# Nanobody variants against molybdenum cofactor guanylyltransferase

The target is molybdenum cofactor guanylyltransferase from Alphaproteobacteria.

Target sequence: MMVAAVILAGGRATRMGGGDKPLLALRDRPLLAHVIDRLDPQVEAMAISANGDPARFAAYDLPVLPDATPDFPGPLAGIVAGMDWAAAKGFSHILSAPGDTPFLPADLVVRLARHPFAMAESRGRKHPVVALWPVVLREAIRKALAGGERRVGRVAAEFGARSVRFDGPEDPFFNVNTPEDLDEAQNRLAT

Starting nanobody, numbered sequentially along its chain: QVQLVESGGGMVQPGGSLRLSCAASGFTFPALIESWVRRAPGKGPEWVSVIIPELDLASYADSVEGRFTISRDNAKNTLYLQMNSLKPEDTALYYCARLVEDSSRNVETYWGQGTQVTVSS

Here is the predicted structure of the unmutated complex.
């Protein structure tokens, strides 16, 4: 199994003053930089899924993958674009993850990779955008997207994604959406 | 002309075993994904097991893991489900499914007709 990471970086900082959410600073570094550091040891390559001017991510020296069609916003479009990119490079899988999840487990890929298709779960909640996708599904998912499907969890379940539990004292899939979340994330890094 | 035919169902006592077969014929393109799905009386479809043949990787629903094993015989173009330690909750109509992509990148899921498994005392 050869895995590449695709970091979903299209989120807006609507409740945090606007702009790109993955570029918000956490302890003097963008959220995206924390996600990259967590995933880089676990995968063979990485790419950033985002629309608009790729220059805003130039500092990371990673490919920036726009959606194939601008008419289908959302994480599924980014996942399909990532699968196309990874398949062209000979990878069998992508690991998708949001650019606003700075505490991803160090064993995320190893644990998901025990299954042909898997998504993360913590505290009884599924996190379908944190998932290991076989690239052979890309045309089937593209067909679903073209048919109007936008729900990542529904597509993952339709094609038999295994839910893998990451239980512990803190939620590794904590995402930053609000100023309160950012404060919590900074406190978590202080300990 | 493509066809999936399940067989091997039947009645069995709790704790018993069955092996389901799904014979594929008429396919000119390899399977991307093969799976077993079951439908209990009055319930919706439940995913049971999936295999990606190219990777030889399989996964199972929590309710069957450790008891069921999915496998393939490539020479016979046949998918299997070995079901051990059967419980009354496993009573259902069991279908195999095959996802195929043709040379034009058209994708289609094919289904068999189903084979009945009944687990009762």
């Amino acid at each position: 199994m050869m895995v590449a990471a695709v970091i979903l970086a299209g989120g807006r900082a609507t409740r945090m003053g606007g702009g790109d959410k993955p570029l918000l600073a956490l302890r003097d570094r963008p959220l995206l930089a924390h996600v990259i550091d967590r995933l880089d040891p676990q995968v063979e390559a990485m790419a950033i899924s985002a629309n608009g001017d790729p220059a805003r991510f130039a500092a990371y020296d990673l490919p920036v993958l726009p959606d194939a069609t601008p008419d289908f916003p959302g994480p599924l479009a980014g996942i399909v674009a990532g699968m196309d990119w990874a398949a062209a490079k000979g990878f069998s899988h992508i690991l998708s993850a949001p650019g606003d999840t700075p505490f991803l487990p160090a064993d995320l890929v190893v644990r998901l990779a025990r299954h042909p298709f898997a998504m993360a779960e913590s505290r009884g909640r599924k996190h379908p955008v944190v998932a290991l996708w076989p690239v052979v599904l890309r045309e089937a998912i593209r067909k679903a997207l073209a048919g109007g499907e936008r729900r990542v969890g529904r597509v993952a379940a339709e094609f038999g994604a295994r839910s893998v539990r990451f239980d512990g004292p803190e939620d590794p899939f904590f995402n930053v959406n609000t100023p309160e979340d950012l404060d919590e994330a900074q406190n978590r890094l202080a300990t | 002309q493509v066809q999936l035919v399940e067989s091997g169902g039947g009645m069995v006592q709790p704790g018993g075993s069955l092996r389901l077969s799904c014979a594929a014929s008429g396919f000119t393109f390899p399977a991307l994904i093969e799976s077993w799905v079951r439908r209990a009386p009055g319930k919706g479809p439940e995913w049971v097991s999936v295999i990606i043949p190219e990777l030889d990787l399989a996964s199972y629903a929590d309710s069957v893991e450790g008891r069921f094993t999915i496998s393939r015989d490539n020479a016979k173009n046949t998918l299997y489900l070995q079901m051990n330690s059967l419980k009354p909750e496993d009573t259902a109509l069991y279908y195999c499914a095959r996802l195929v992509e043709d040379s034009s990148r058209n994708v289609e899921t094919y289904w068999g007709q189903g084979t009945q498994v009944t687990v009762s005392s």

Nothing here is measured in a laboratory: every structure and every outcome is a computed prediction.

## Round 1: I33N and L57F

The binder takes a polar amide at CDR1 position 33 and an aromatic ring at CDR2 position 57. The starting design cannot be placed reliably on the target, so its contacts are unknown. The calculation disfavors the pair, and the start remains the incumbent. The variant's placement is also uncertain, leaving no contacts to explain the result.

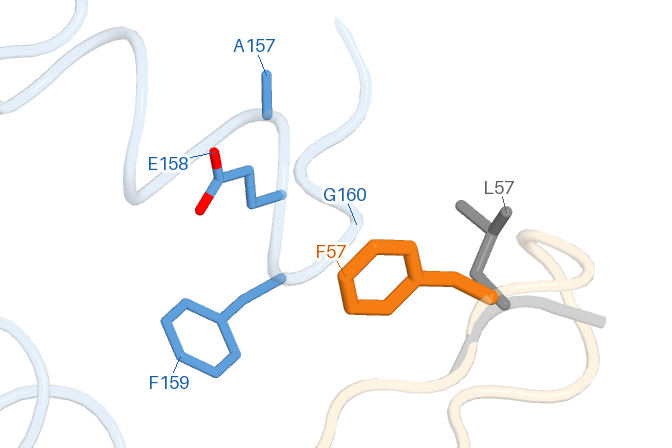
Binder change L57F near target A157, E158, F159 and G160, with the old binder laid onto the new pose (old side chain gray, new orange, target blue). Only one of the repeated predictions is pictured each time, with dashes for its possible hydrogen bonds; a bond that most other predictions lack is treated as absent in the text.

## Round 2: I33L and R105G

Binder I33 becomes its isomer leucine, while R105 in CDR3 loses its charged side chain. This is a poorer predicted binder than the incumbent, and it has no dependable pose. Glycine may loosen the loop, but the two changes cannot be judged separately.

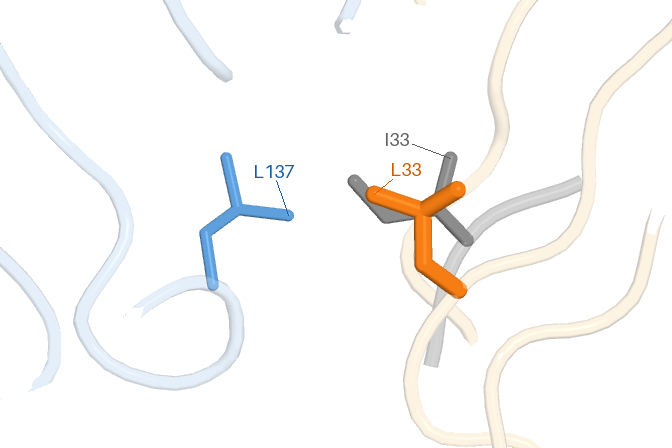
Binder change I33L beside target L137.

## Round 3: I52L and A58T

Within the binder's CDR2, I52L moves a branch away from the backbone and A58T adds a hydroxyl and a methyl group. The combination is disfavored by the calculation. How it would meet the target is unresolved.

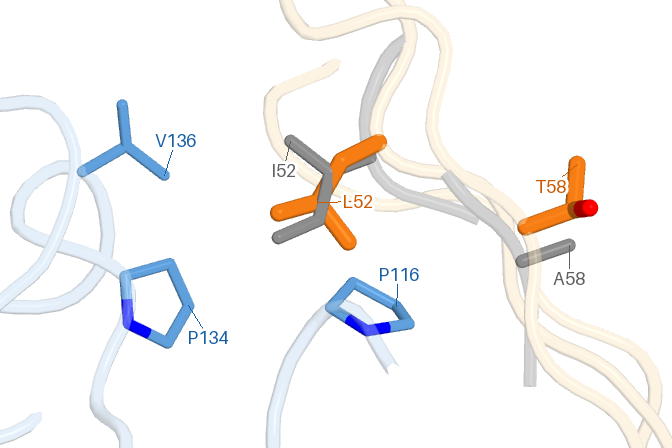
Binder changes I52L and A58T with target P116, P134 and V136.

## Round 4: S59M and L99F

Binder S59 in CDR2 and L99 in CDR3 give way to larger nonpolar residues. Predicted binding is poorer than the incumbent's. The added hydrophobic bulk does not produce a well-defined complex.

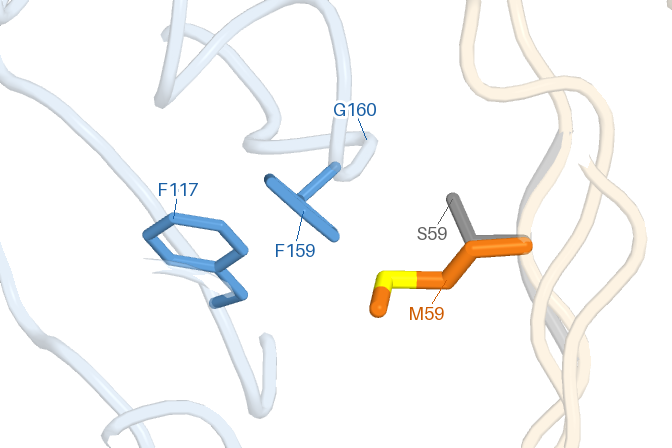
Binder change S59M near target F117, F159 and G160, with the old binder overlaid on the new pose.

## Round 5: S59I and R105N

The binder exchanges a small polar residue for a branched hydrocarbon at 59, and a positive charge for a neutral amide at 105. The calculation prefers the incumbent. Neither design docks convincingly enough to show why.

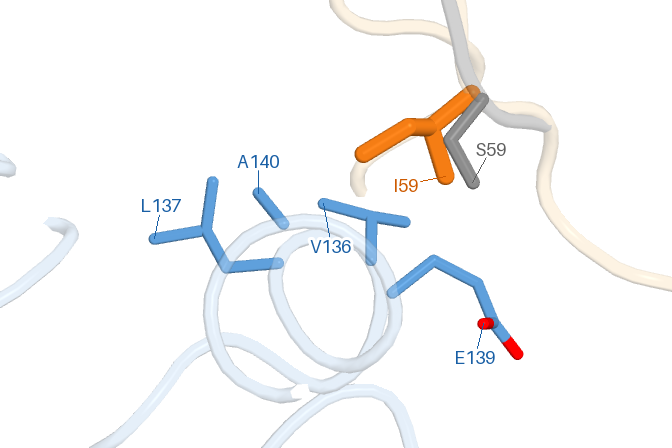
Binder change S59I near target V136, L137, E139 and A140, with the binders superposed in the new pose.

## Round 6: I33K and V107L

Lysine brings a charge to the binder's CDR1, and leucine lengthens a nonpolar side chain in CDR3. The result is a poorer predicted binder, whose location on the target remains in doubt.

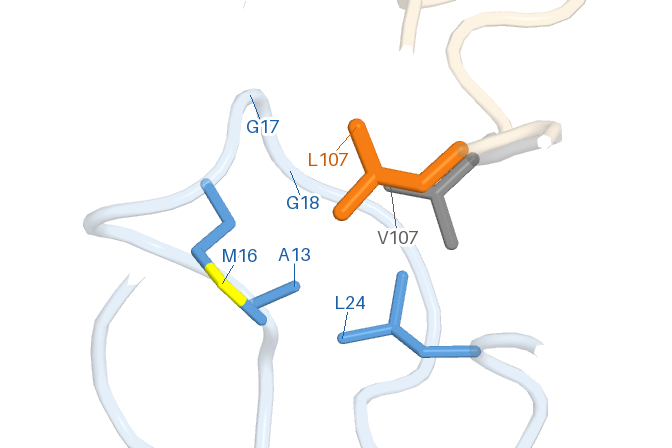
Binder change V107L near target A13, M16, G17, G18 and L24, with the old binder fitted to the new pose.

## Round 7: A58V and R105F

Both changes make the binder more hydrophobic, enlarging A58 and replacing the charge of R105 with a ring. Against the incumbent, the calculation disfavors them. No trustworthy interface emerges to suggest a cause.

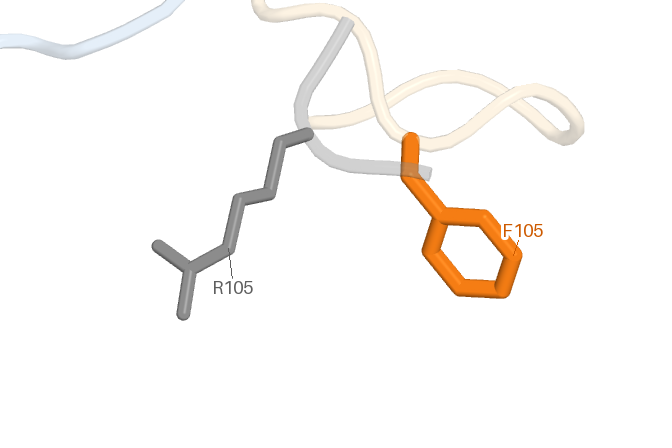
Binder change R105F, with the old binder laid onto the new pose and no target residue near enough to draw.

## Round 8: V100T and R105K

These CDR3 changes are conservative: threonine adds polarity in roughly the shape of binder V100, and lysine retains the charge of R105. The variant is a poorer predicted binder. With its orientation unsettled, the loss goes unexplained.

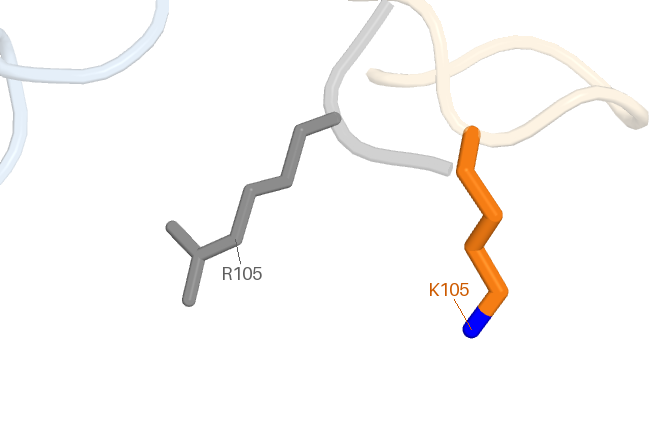
Binder change R105K, with the binders superposed in the new pose and no target residue within drawing range.

## Round 9: L55D and L57V

Two leucines in the binder's CDR2 are replaced, one by an acid and one by a shorter hydrocarbon. The calculation favors the incumbent. Losing nonpolar surface could be the cost, though there is no reliable pose to support that inference.

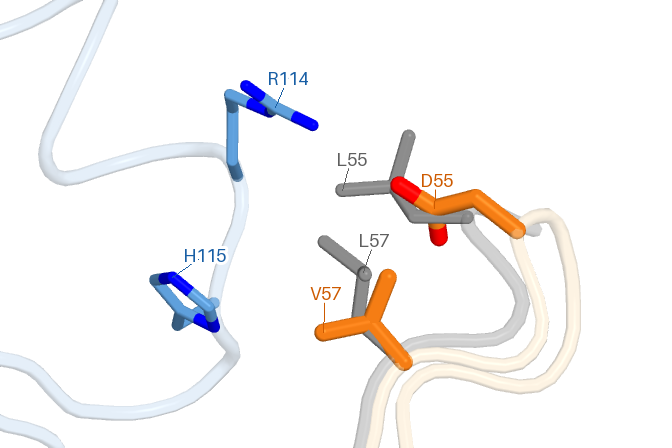
Binder changes L55D and L57V near target R114 and H115, with the old binder overlaid on the new pose.

## Round 10: I52L and R105G

Leucine at binder position 52 is now combined with glycine at 105. Together they give poorer predicted binding than the incumbent. The modelled complex is too uncertain to assign the effect to either.

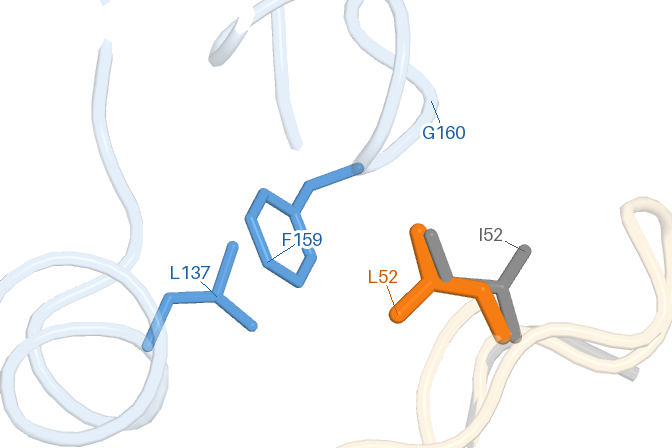
Binder change I52L near target L137, F159 and G160, with the old binder fitted to the new pose.

## Round 11: L57V and A58F

Bulk moves along the binder's CDR2 as position 57 shrinks and its neighbor gains a ring. This arrangement is disfavored by the calculation, which finds no clear way to seat it on the target.

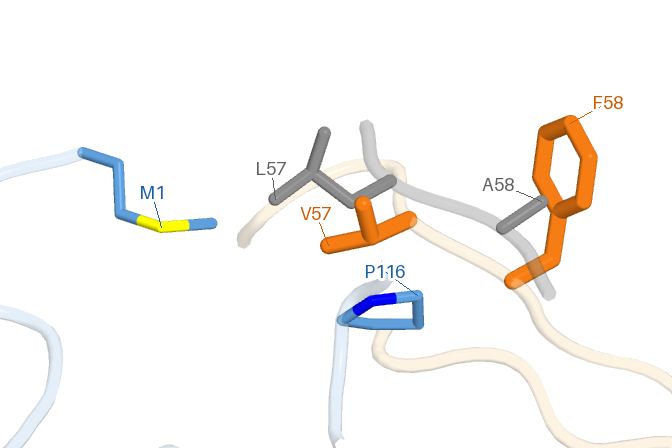
Binder changes L57V and A58F with target M1 and P116.

## Round 12: F29D and I52L

An acid replaces binder F29 in CDR1, alongside leucine at 52. The incumbent remains the better predicted binder. Phenylalanine at this position often supports an antibody loop from within, but the variant's doubtful pose offers no explanation of its own.

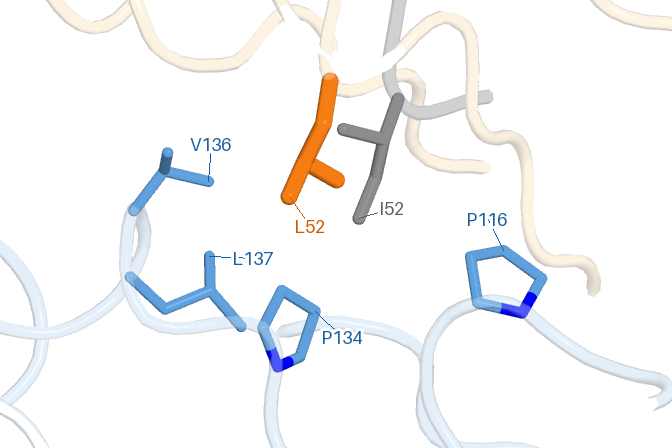
Binder change I52L with target P116, P134, V136 and L137.

## Round 13: L99W and E108K

In the binder's CDR3, position 99 gains a bulky indole and the charge at 108 is reversed. The calculation disfavors the variant. Without a credible placement, the effects of size and charge cannot be told apart.

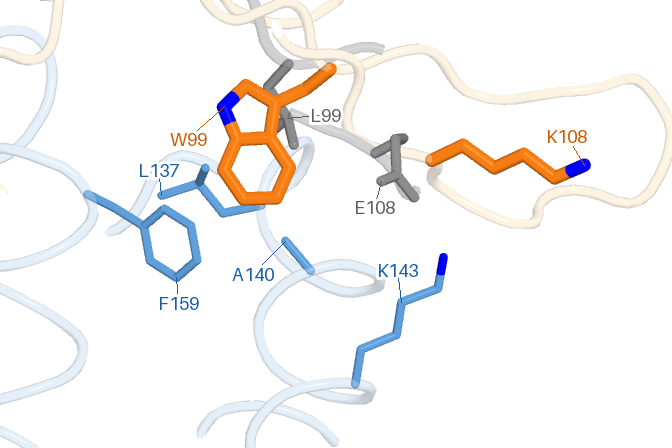
Binder changes L99W and E108K with target L137, A140, K143 and F159.

## Round 14: L32F and R105H

Rings enter two binder loops, phenylalanine in CDR1 and a mostly neutral histidine in CDR3. Predicted binding falls below that of the incumbent, still the starting design. The variant's contacts remain undetermined.

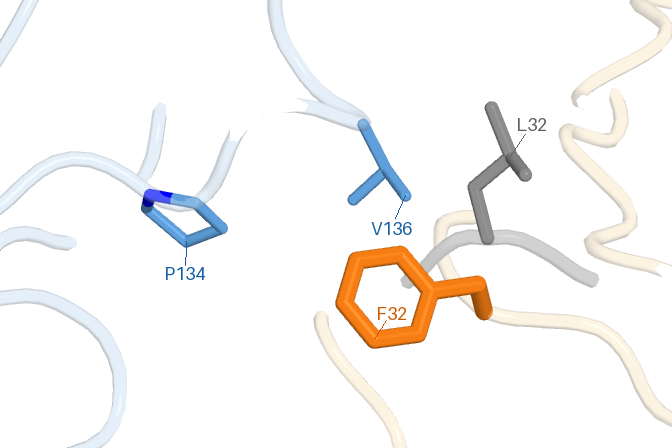
Binder change L32F beside target P134 and V136.

## Round 15: I33L and E101Q

Leucine at binder position 33 is paired with a CDR3 change that turns an acid into an amide of similar size. Neither old residue has known contacts. The variant is a far better predicted binder and becomes the incumbent, carrying both changes forward.

The complex is now well defined. Binder L33 rests against target L137 and F159, two hydrophobic helix residues, while binder Q101 lies against target E139. A glutamate at 101 would put two negative charges together, so relief of repulsion is a plausible reason for the gain. Leucine may also fit its patch better than isoleucine. However, I33L was disfavored alongside R105G in round 2, and neither of the present changes is tested alone.

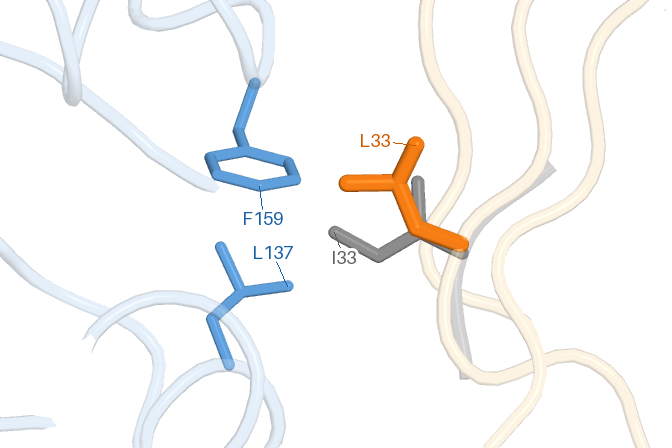
Binder change I33L with target L137 and F159.

## Round 16: A58T and R105G

Threonine replaces binder A58, which only grazes target P116. Glycine replaces binder R105, which lies along target E139 and forms a salt bridge with it. The calculation strongly disfavors the pair, and the incumbent stands.

The variant no longer has a reliable pose. Removing the salt bridge and making CDR3 more flexible is a likely cause, consistent with the poorer predictions for every earlier replacement of R105. Each of those had a companion change, though, and A58T also appears in the disfavored round 3 variant, so it may share the responsibility.

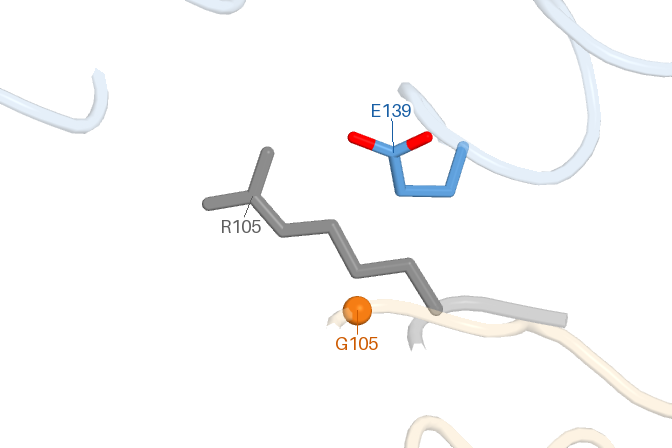
Binder change R105G beside target E139.

## Round 17: E54I and L57Y

In the binder's CDR2, isoleucine replaces E54, which brushes target V136, and tyrosine replaces L57, which sits against target loop residues H115 and P116. The calculation favors this variant, and it becomes the incumbent.

Binder Y57 lies against target P116, F117 and R162 and hydrogen-bonds to the backbone of F117 and G160. Binder I54 still makes only glancing contact with V136. The pose also shifts: binder L32 and I52 gain target L137 as L33 leaves it, and binder L55 gains target P116 as I52 leaves P116 and P134.

Tyrosine plausibly suits this site because it offers both a broad ring and a hydroxyl where nonpolar side chains adjoin accessible backbone. The loss of charge at 54 and the repacking may also contribute, so the gain belongs to the pair.

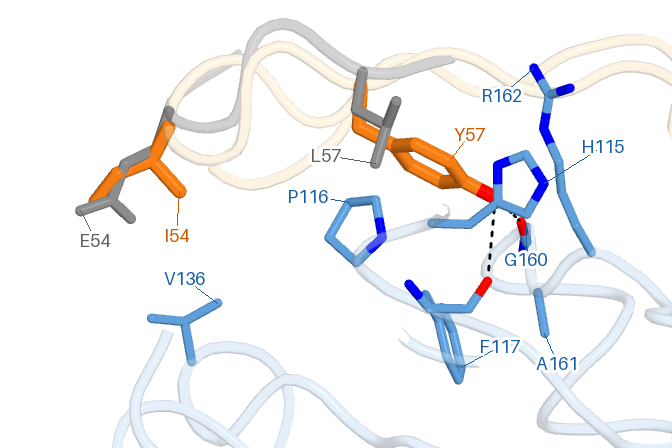
Binder changes E54I and L57Y near target H115, P116, F117, V136, G160, A161 and R162, with the old binder laid onto the new pose.

## The design with I33L, E54I, L57Y and E101Q

The round 17 variant is the best overall, a far better predicted binder than the start, with a confidently modelled interface.

Final sequence: QVQLVESGGGMVQPGGSLRLSCAASGFTFPALLESWVRRAPGKGPEWVSVIIPILDYASYADSVEGRFTISRDNAKNTLYLQMNSLKPEDTALYYCARLVQDSSRNVETYWGQGTQVTVSS

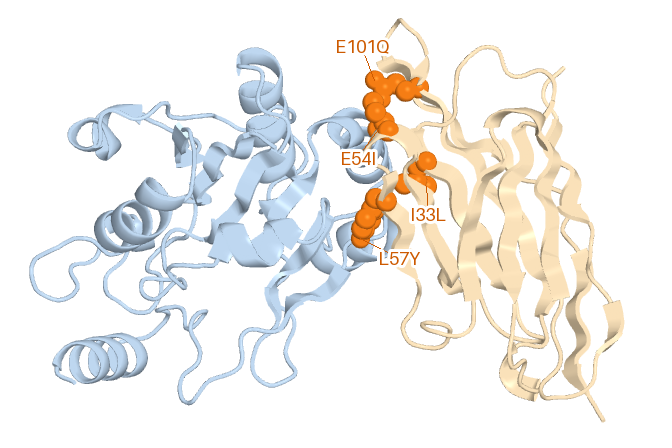
The whole final complex, with the target pale blue, the binder pale orange and the side chains that differ from the start as orange spheres.

## What this target wants from a binder

The predictions favor aliphatic side chains over the target's hydrophobic patch. Binder L32 and I52 cover target L137, while binder L33, V50 and L99 gather around target F159, with L99 also reaching A140. Binder L55 spans target P116, P134 and V136.

Beside that patch, the favored design combines packing with hydrogen bonds. Tyrosine at binder position 57 engages the backbone of target F117 and G160, the small polar S59 also bonds to the G160 backbone, and the backbone of binder A58 bonds to target R162.

Along the target helix bearing E139 and K143, the predictions favor complementary charge. Target E139 meets a neutral amide at binder 101 and an arginine at 105, even though that arginine sits near the like charge of target R138. Target K143 forms a salt bridge with binder E108 and a hydrogen bond with the backbone of binder V107, which also rests against target E139, A140 and K143.

The calculations argue against an acid at binder 101, replacing R105, reversing the charge at 108, putting polar residues at 33 or 55, and placing aromatic rings at 32 or 99. These cautions are inferences from paired changes, most of them made on a design whose pose is uncertain.